# Mutating an antibody against a Uba ts-n domain-containing protein

The target is a Uba ts-n domain-containing protein from Eimeriorina: MPEEEETTEEGLAARLKKMSGKEKVAYWCNQLLKKYKREQKDSLRVCFTTIRTYCLNAKEHPLEEKYLKIRKENNAFKTRVLPFEGALSLLEVCGFKDNGGEFLIIEGQPDGFVLGQALKFIDVILQQL

The starting antibody Fv, numbered sequentially along its heavy and light chains: VH: QVQLVQSGAEVKKPGASVKVSCKASGYTFTSYSIHWVRQAPGQGLEWMGWINTSNGNTNYAQKFQGRVTMTRDTSISTAYMELSRLRSDDTAVYYCARAVFRLGEFTTIYFQYWGQGTLVTVSS VL: DIQMTQSPSSLSASVGDRVTITCRASQSIEDELNWYQQKPGKAPKLLIYAAKKLQSGVPSRFSGSGSGTDFTLTISSLQPEDFATYYCQQDFVIWFTFGQGTKVEIK

The predicted pose of the binder on its target:
Amino acid sequence: MPEEEETTEEGLAARLKKMSGKEKVAYWCNQLLKKYKREQKDSLRVCFTTIRTYCLNAKEHPLEEKYLKIRKENNAFKTRVLPFEGALSLLEVCGFKDNGGEFLIIEGQPDGFVLGQALKFIDVILQQL
Amino acid sequence: QVQLVQSGAEVKKPGASVKVSCKASGYTFTSYSIHWVRQAPGQGLEWMGWINTSNGNTNYAQKFQGRVTMTRDTSISTAYMELSRLRSDDTAVYYCARAVFRLGEFTTIYFQYWGQGTLVTVSS
Amino acid sequence: DIQMTQSPSSLSASVGDRVTITCRASQSIEDELNWYQQKPGKAPKLLIYAAKKLQSGVPSRFSGSGSGTDFTLTISSLQPEDFATYYCQQDFVIWFTFGQGTKVEIK
């Protein structure tokens, strides 16, 4: 199975580069579950709920700039999302990229298909957690 | 046995709202989402939206955004779909369906269990 | 939204015939396609999931094939109880869509 492939940072980056958006979403969702489900289940549920809100807002309001950016210093973001390794990577797959400034930003048109796949996986996770 | 039992047929005037219920039995209601699918007379199936029965979160088809509200009452294992500002082309049979899915790397979501359908007729 | 287009819209066939119904997605949906059968006055019934996997209790004369954008439902030897309307449905994104249906009639 692919799980026994390279675990080096370089091998992971090469593997991720070959993945579709759907595969990247599944990968990061599974990494979050694997690392946090047993010991931090309730906090992980809050993390996924928060990411869900970002993704759904962007999908439903693709022309409203306030829904295409996440303020890095926002308290909810810092306490609910940032502590979870892989959560930023999941947001990046959804289009929220760090440009070095104050925000994670979706530039241009949101990718509704990647957002729809992320919401599908997240809502399945939240139904089961 | 998994069972979804819907409320009875409704006749409405244009501009009104309708609220259809879907009572679930034979499984843990909060473990599976409920979807709503409608079918106009002689037409195909049209997915309307999804509700997470555990936390109440929803996903609506774009066509119905702003007119549909999906809710649930976990104490009586019942999901609800409300459609507002009805028009004649909302005349349809409305189904609830329980999705089946697997937590993990890939989720295939399909509708294995369906309610009996609720005819909503919108006429002046 | 991902549009699902079925062909044909209807067909007439005799018992024993091989029937083929196609479904085309407006973009690749990989193998995330399901097939349903619906008889008049009844709720749909799942036949095939994940493009090719036969649901428990469904006769083996039903099969699914395809991936990406083009999918086929095949009934190898049509039986009297198979006269129904058939729908495909994508579950690739959370906003699901159905094909418009294919009516299979006896003639």

All structures and outcomes here come from computer modelling, so they are plausible but untested.

## The target's lysines and C-terminus

Q: Heavy Thr30 (CDR-H1) hydrogen-bonds to target Gln127, heavy Asn55 (CDR-H2) grazes Leu126, and light Glu32 (CDR-L1) salt-bridges Lys22 and Lys120. What do heavy T30G, heavy N55D and light E32Q do?

A: The modelled interface deteriorates sharply, leaving no reliable pose. Neutralizing the partner of two lysines may be responsible. The starting design remains the running best.

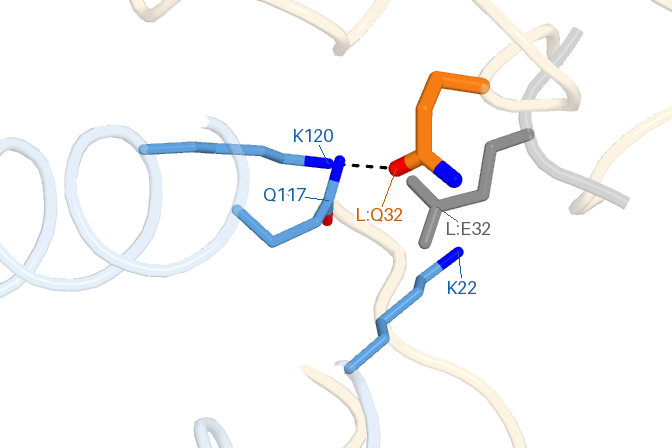
Light E32Q, with the old side chain gray, the new one orange, and target Lys22, Gln117 and Lys120 blue. In every panel, a dashed line is a polar contact in that particular model; the text goes by what most predictions agree on, which may be fewer bonds.

Q: What about heavy S54K (CDR-H2), heavy F106V (CDR-H3) and light E32D? The serine brushes target Gln127, the phenylalanine rests against Lys22, and the glutamate pairs with both lysines.

A: This is a better predicted binder and becomes the running best. Heavy Lys54 hydrogen-bonds to the backbone of target Gln127 and Leu129, where a helix's negative end probably welcomes a positive charge. Light Asp32 retains only the Lys22 bridge, and heavy Val106 has no lasting contact.

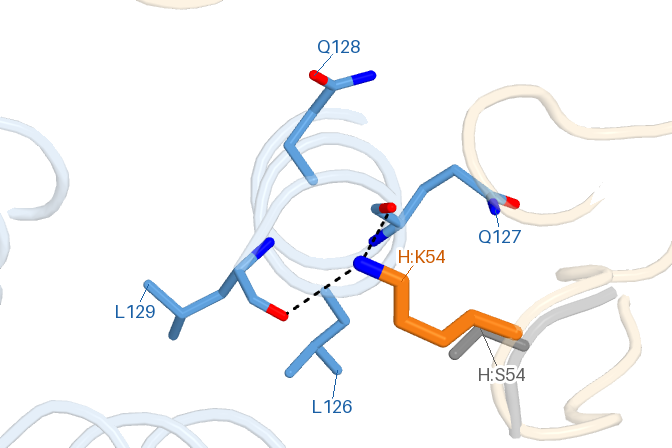
Heavy S54K beside target Gln127, Gln128 and Leu129.

## The CDR3 loops and their neighbors

Q: In CDR-H3, Phe101 lies against target Val124, Gln127 and Gln128, and Leu103 skims Val124 and Gln128. In CDR-L3, Val93 meets Phe113 and Gly116. How do heavy F101Y, heavy L103K and light V93N fare?

A: The modelled interface improves, so all three carry forward. Heavy Tyr101 keeps the same partners, heavy Lys103 has no steady one, and light Asn93 retains Gly116. Light Asp32 regains Lys120 while CDR-H2 loses Arg52, suggesting a shift in the overall fit.

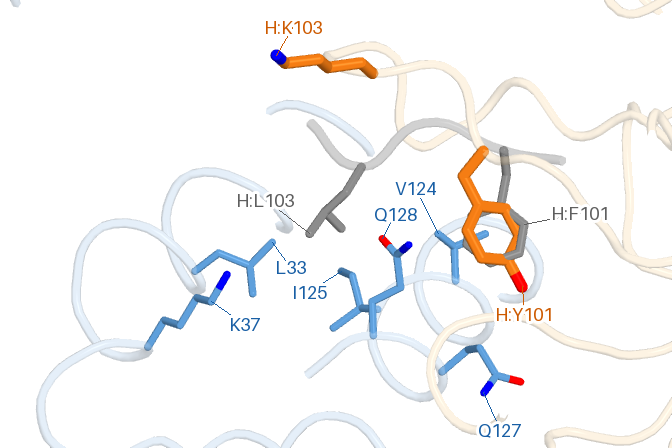
Heavy F101Y and L103K near target Val124, Gln127 and Gln128.

Q: Heavy Thr53 and Lys54 hydrogen-bond to target Gln127, the lysine also to Leu129, while light Phe92 contacts Phe113 and Gln117. What happens with heavy T53Y, heavy K54Y and light F92I?

A: A much weaker binder is expected, with no dependable pose, and the mutations are dropped. Two adjacent rings may crowd the hydrogen bonds at the helix end.

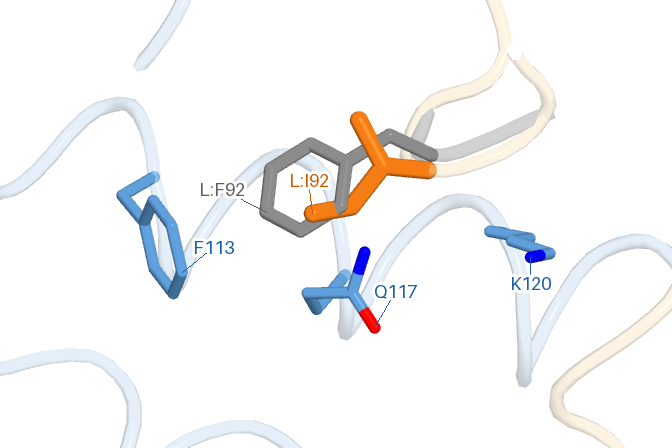
Light F92I, overlaid on the earlier design's pose, with target Phe113, Gln117 and Lys120.

Q: Next come heavy Y101F, heavy I109V and light D32K. The tyrosine covers target Val124, Gln127 and Gln128, the isoleucine meets Lys120 and Val124, and the aspartate bridges Lys22 and Lys120. What follows?

A: The set is predicted to be very harmful and is discarded. No trustworthy pose emerges, but repulsion between light Lys32 and the target's lysines is a natural suspect.

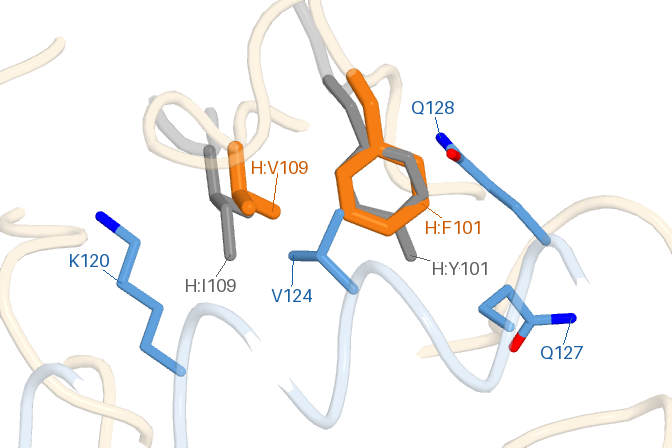
Heavy Y101F and I109V with target Lys120, Val124, Gln127 and Gln128.

Q: What comes of heavy Y32H, light D91E and light F92A? The tyrosine grazes target Gln127 and Gln128, the aspartate grips Lys120, and the phenylalanine contacts Phe113 and Gln117.

A: The combination is computed to be favorable and becomes the running best. Heavy His32 stays peripheral, light Glu91 keeps its salt bridge and backbone bond to Lys120, and light Ala92 keeps a backbone bond to Gln117. Light Asp32 now bonds to Gln117 too, perhaps using space the ring has vacated.

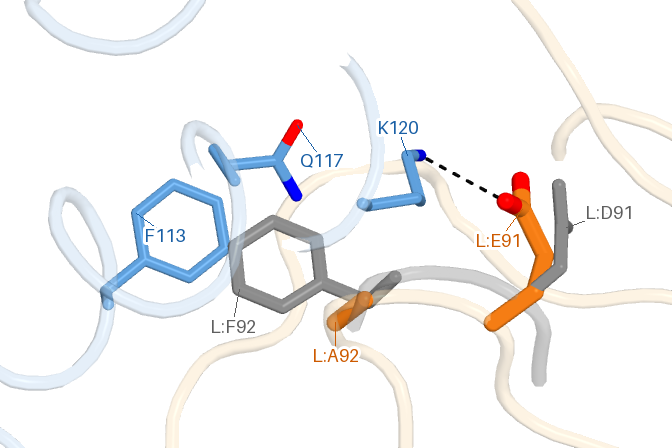
Light F92A and D91E with target Phe113, Gln117 and Lys120.

Q: Heavy Glu105 skims target Ala26, heavy Val106 meets Lys22, Glu23 and Phe121, and light Asn93 sits against Gly116. Do heavy E105K, heavy V106W and light N93G matter?

A: They are predicted to be harmless but no help, so the running best stands. Heavy Trp106 contacts Lys22 and Glu23 but misses Phe121, and the other two make only glancing contact. These positions seem tolerant.

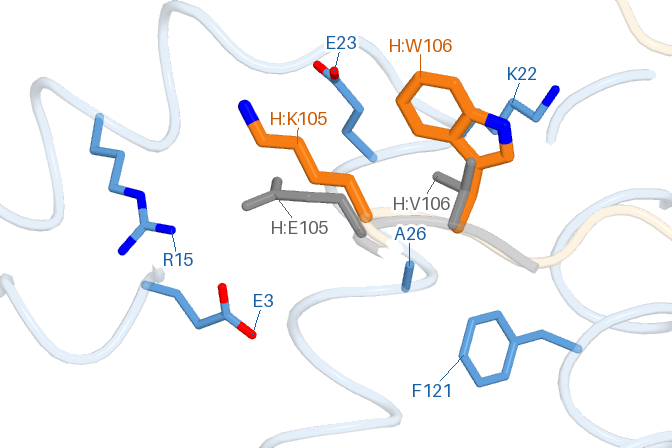
Heavy V106W and E105K near target Lys22, Glu23, Ala26 and Phe121.

Q: How about heavy S33M, E105P and T107L? The serine's backbone bonds to target Gln127, the glutamate brushes Ala26, and the threonine touches Phe121 and bonds through its backbone to Lys120.

A: The variant is expected to be a stronger binder and takes over as the running best. Both backbone bonds survive. Heavy Met33 adds packing against Asp123, Val124 and Gln127, and heavy Leu107 against Lys120 and Val124, while heavy Pro105 stays marginal. Longer nonpolar side chains probably cover this helix face better.

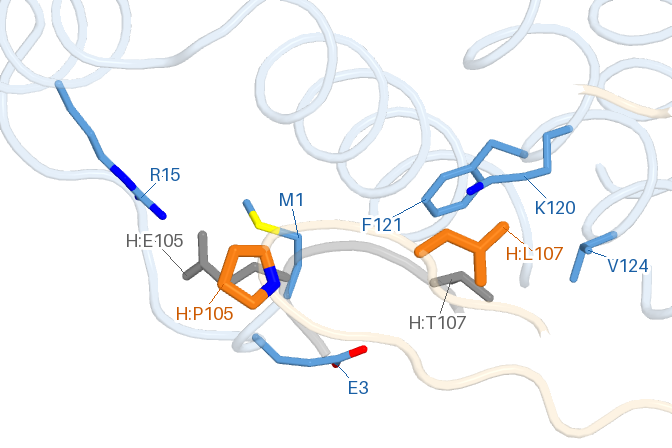
Heavy T107L and E105P with target Met1, Lys120, Phe121 and Val124.

## The loops along the C-terminal helix

Q: Heavy Asn52 bonds to target Leu126's backbone and touches Gln127, heavy Thr53 bonds to Gln127, and light Glu30 leans on Phe113. What do heavy N52Y, heavy T53H and light E30V bring?

A: They give a poorer predicted binder and are set aside. Heavy Tyr52 bonds to and packs against Leu126 and Gln127, and light Val30 keeps Phe113. However, heavy His53 loses hold of the target and heavy Thr30 loses its Gln127 bond, which may outweigh the tyrosine's gains.

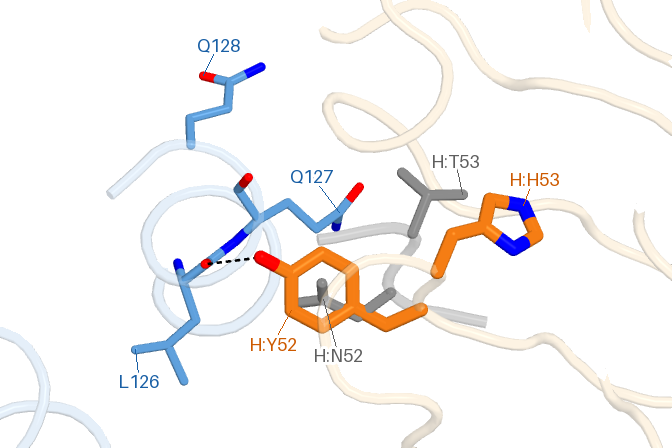
Heavy N52Y and T53H beside target Leu126, Gln127 and Gln128.

Q: Heavy Met33 covers target Asp123, Val124 and Gln127, light Glu30 touches Phe113, and light Asn93 meets Gly116. Where do heavy M33E, light E30W and light N93Q lead?

A: The modelled interface deteriorates greatly, and none is kept. Light Trp30 adds Ser20 and Lys22, and light Gln93 bonds to Lys59, but heavy Glu33 retains only its backbone bond. Placing a negative charge near Asp123 may be the larger cost.

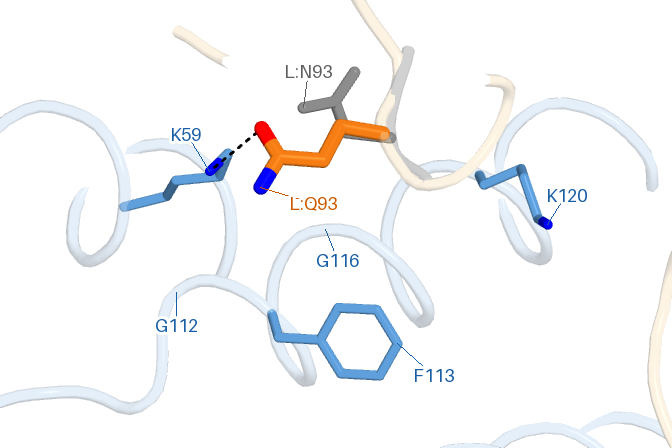
Light N93Q among target Lys59, Phe113 and Gly116.

Q: What is the effect of heavy K103L, heavy G104S and light N93W? The lysine now bonds to target Gln128, the glycine grazes Asn30, and the asparagine rests on Gly116.

A: The result is computed to be unfavorable, so the running best holds. Heavy Leu103 reaches Asn30 and Phe121, heavy Ser104 still grazes Asn30, and light Trp93 meets Lys59, Gly112 and Phe113. Heavy Leu107 loses its Lys120 bond and heavy Lys54 nears the like-charged Lys41, suggesting a disturbed fit.

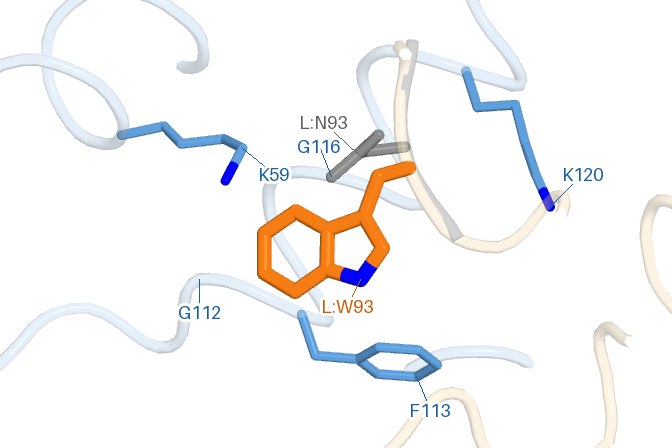
Light N93W with target Lys59, Gly112, Phe113 and Gly116.

Q: Heavy Thr53 bonds to target Gln127, heavy Tyr101 lies on Val124 and Gln128, and light Ile94 meets Leu119 and Lys120. How do heavy T53N, heavy Y101V and light I94L compare?

A: This is a far poorer predicted binder and goes no further. Light Leu94 adds Asp123, but heavy Asn53 keeps only the backbone bond, and heavy Val101 and Ser31 both lose Gln128. The grip on the helix end probably loosens.

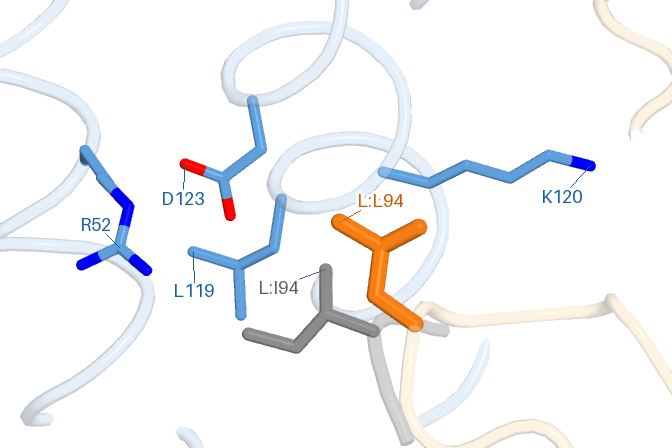
Light I94L with target Leu119, Lys120 and Asp123.

Q: What changes with heavy M33Q, K54N and V106G? The methionine spans target Asp123, Val124 and Gln127, the lysine bonds to the Gln128 and Leu129 backbone, and the valine meets Lys22 and Glu23.

A: Predicted binding is about the same, and the running best stays. Heavy Gln33 and Asn54 both bond to Gln127, while heavy Gly106 hardly reaches the target. The contacts do not explain why the lost packing costs so little.

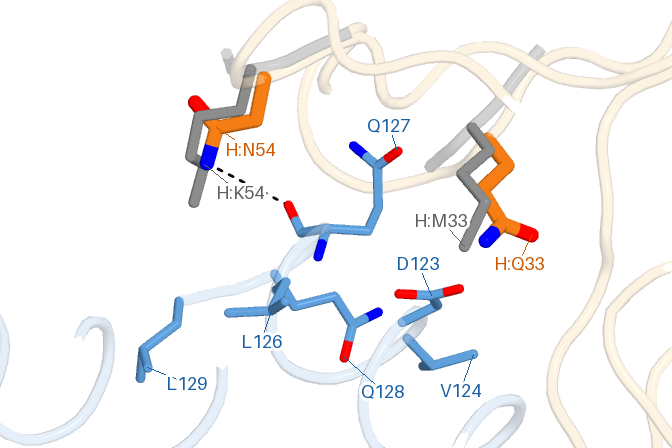
Heavy M33Q and K54N along target Asp123, Val124, Gln127 and Leu129.

Q: Heavy Asn52 contacts target Leu126 and Gln127, heavy Tyr101 covers Val124 and Gln128, and light Asp32 bonds to Lys22, Gln117 and Lys120. What about heavy N52L, heavy Y101F and light D32F?

A: A weaker binder is expected, so these are not adopted. Heavy Phe101 keeps its partners, but heavy Leu52 only packs against Asp123, and light Phe32 against Lys22, Phe113 and Gln117. Nonpolar contact apparently cannot replace the lost hydrogen bonds and salt bridges.

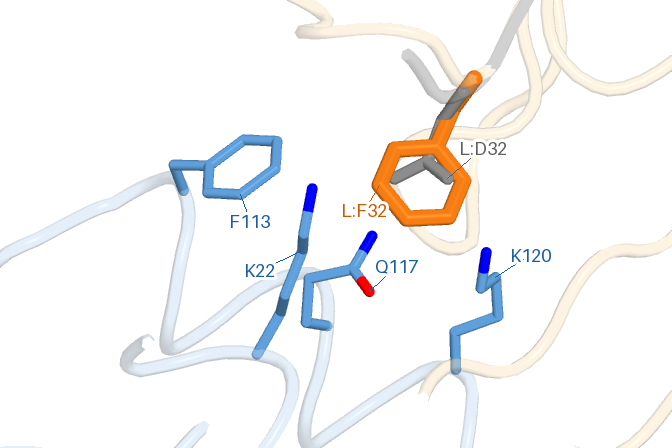
Light D32F among target Lys22, Phe113, Gln117 and Lys120.

## The whole interface

The overall best, a far better predicted binder than the start, carries heavy Y32H, S33M, S54K, F101Y, L103K, E105P, F106V and T107L, plus light E32D, D91E, F92A and V93N: VH: QVQLVQSGAEVKKPGASVKVSCKASGYTFTSHMIHWVRQAPGQGLEWMGWINTKNGNTNYAQKFQGRVTMTRDTSISTAYMELSRLRSDDTAVYYCARAVYRKGPVLTIYFQYWGQGTLVTVSS VL: DIQMTQSPSSLSASVGDRVTITCRASQSIEDDLNWYQQKPGKAPKLLIYAAKKLQSGVPSRFSGSGSGTDFTLTISSLQPEDFATYYCQQEANIWFTFGQGTKVEIK

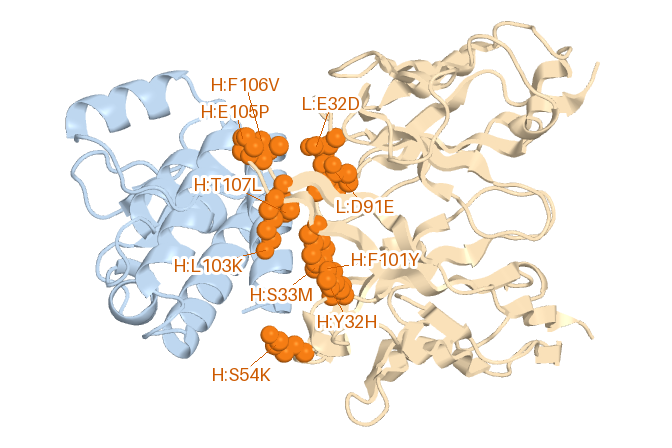
The final complex, with the target pale blue, the binder pale orange and mutated side chains as orange spheres.

Although no mutation is tested alone, the predictions favor three features. Target Lys22 and Lys120 want acidic partners, at light 32 and, for Lys120, light 91. The helix end around Gln127 wants hydrogen bonds from compact heavy Asn52 and Thr53, supported by CDR-H1's backbone and a polar residue at heavy 54. The face from Leu119 to Val124 suits nonpolar packing from heavy Leu107 and light Ile94, with an aromatic ring at heavy 101 and methionine or glutamine at heavy 33.

Heavy 105 and 106 look forgiving. The predictions argue against removing the negative charge at light 32, adding one at heavy 33, or replacing heavy Asn52 or Thr53, even when a variant gains contacts elsewhere.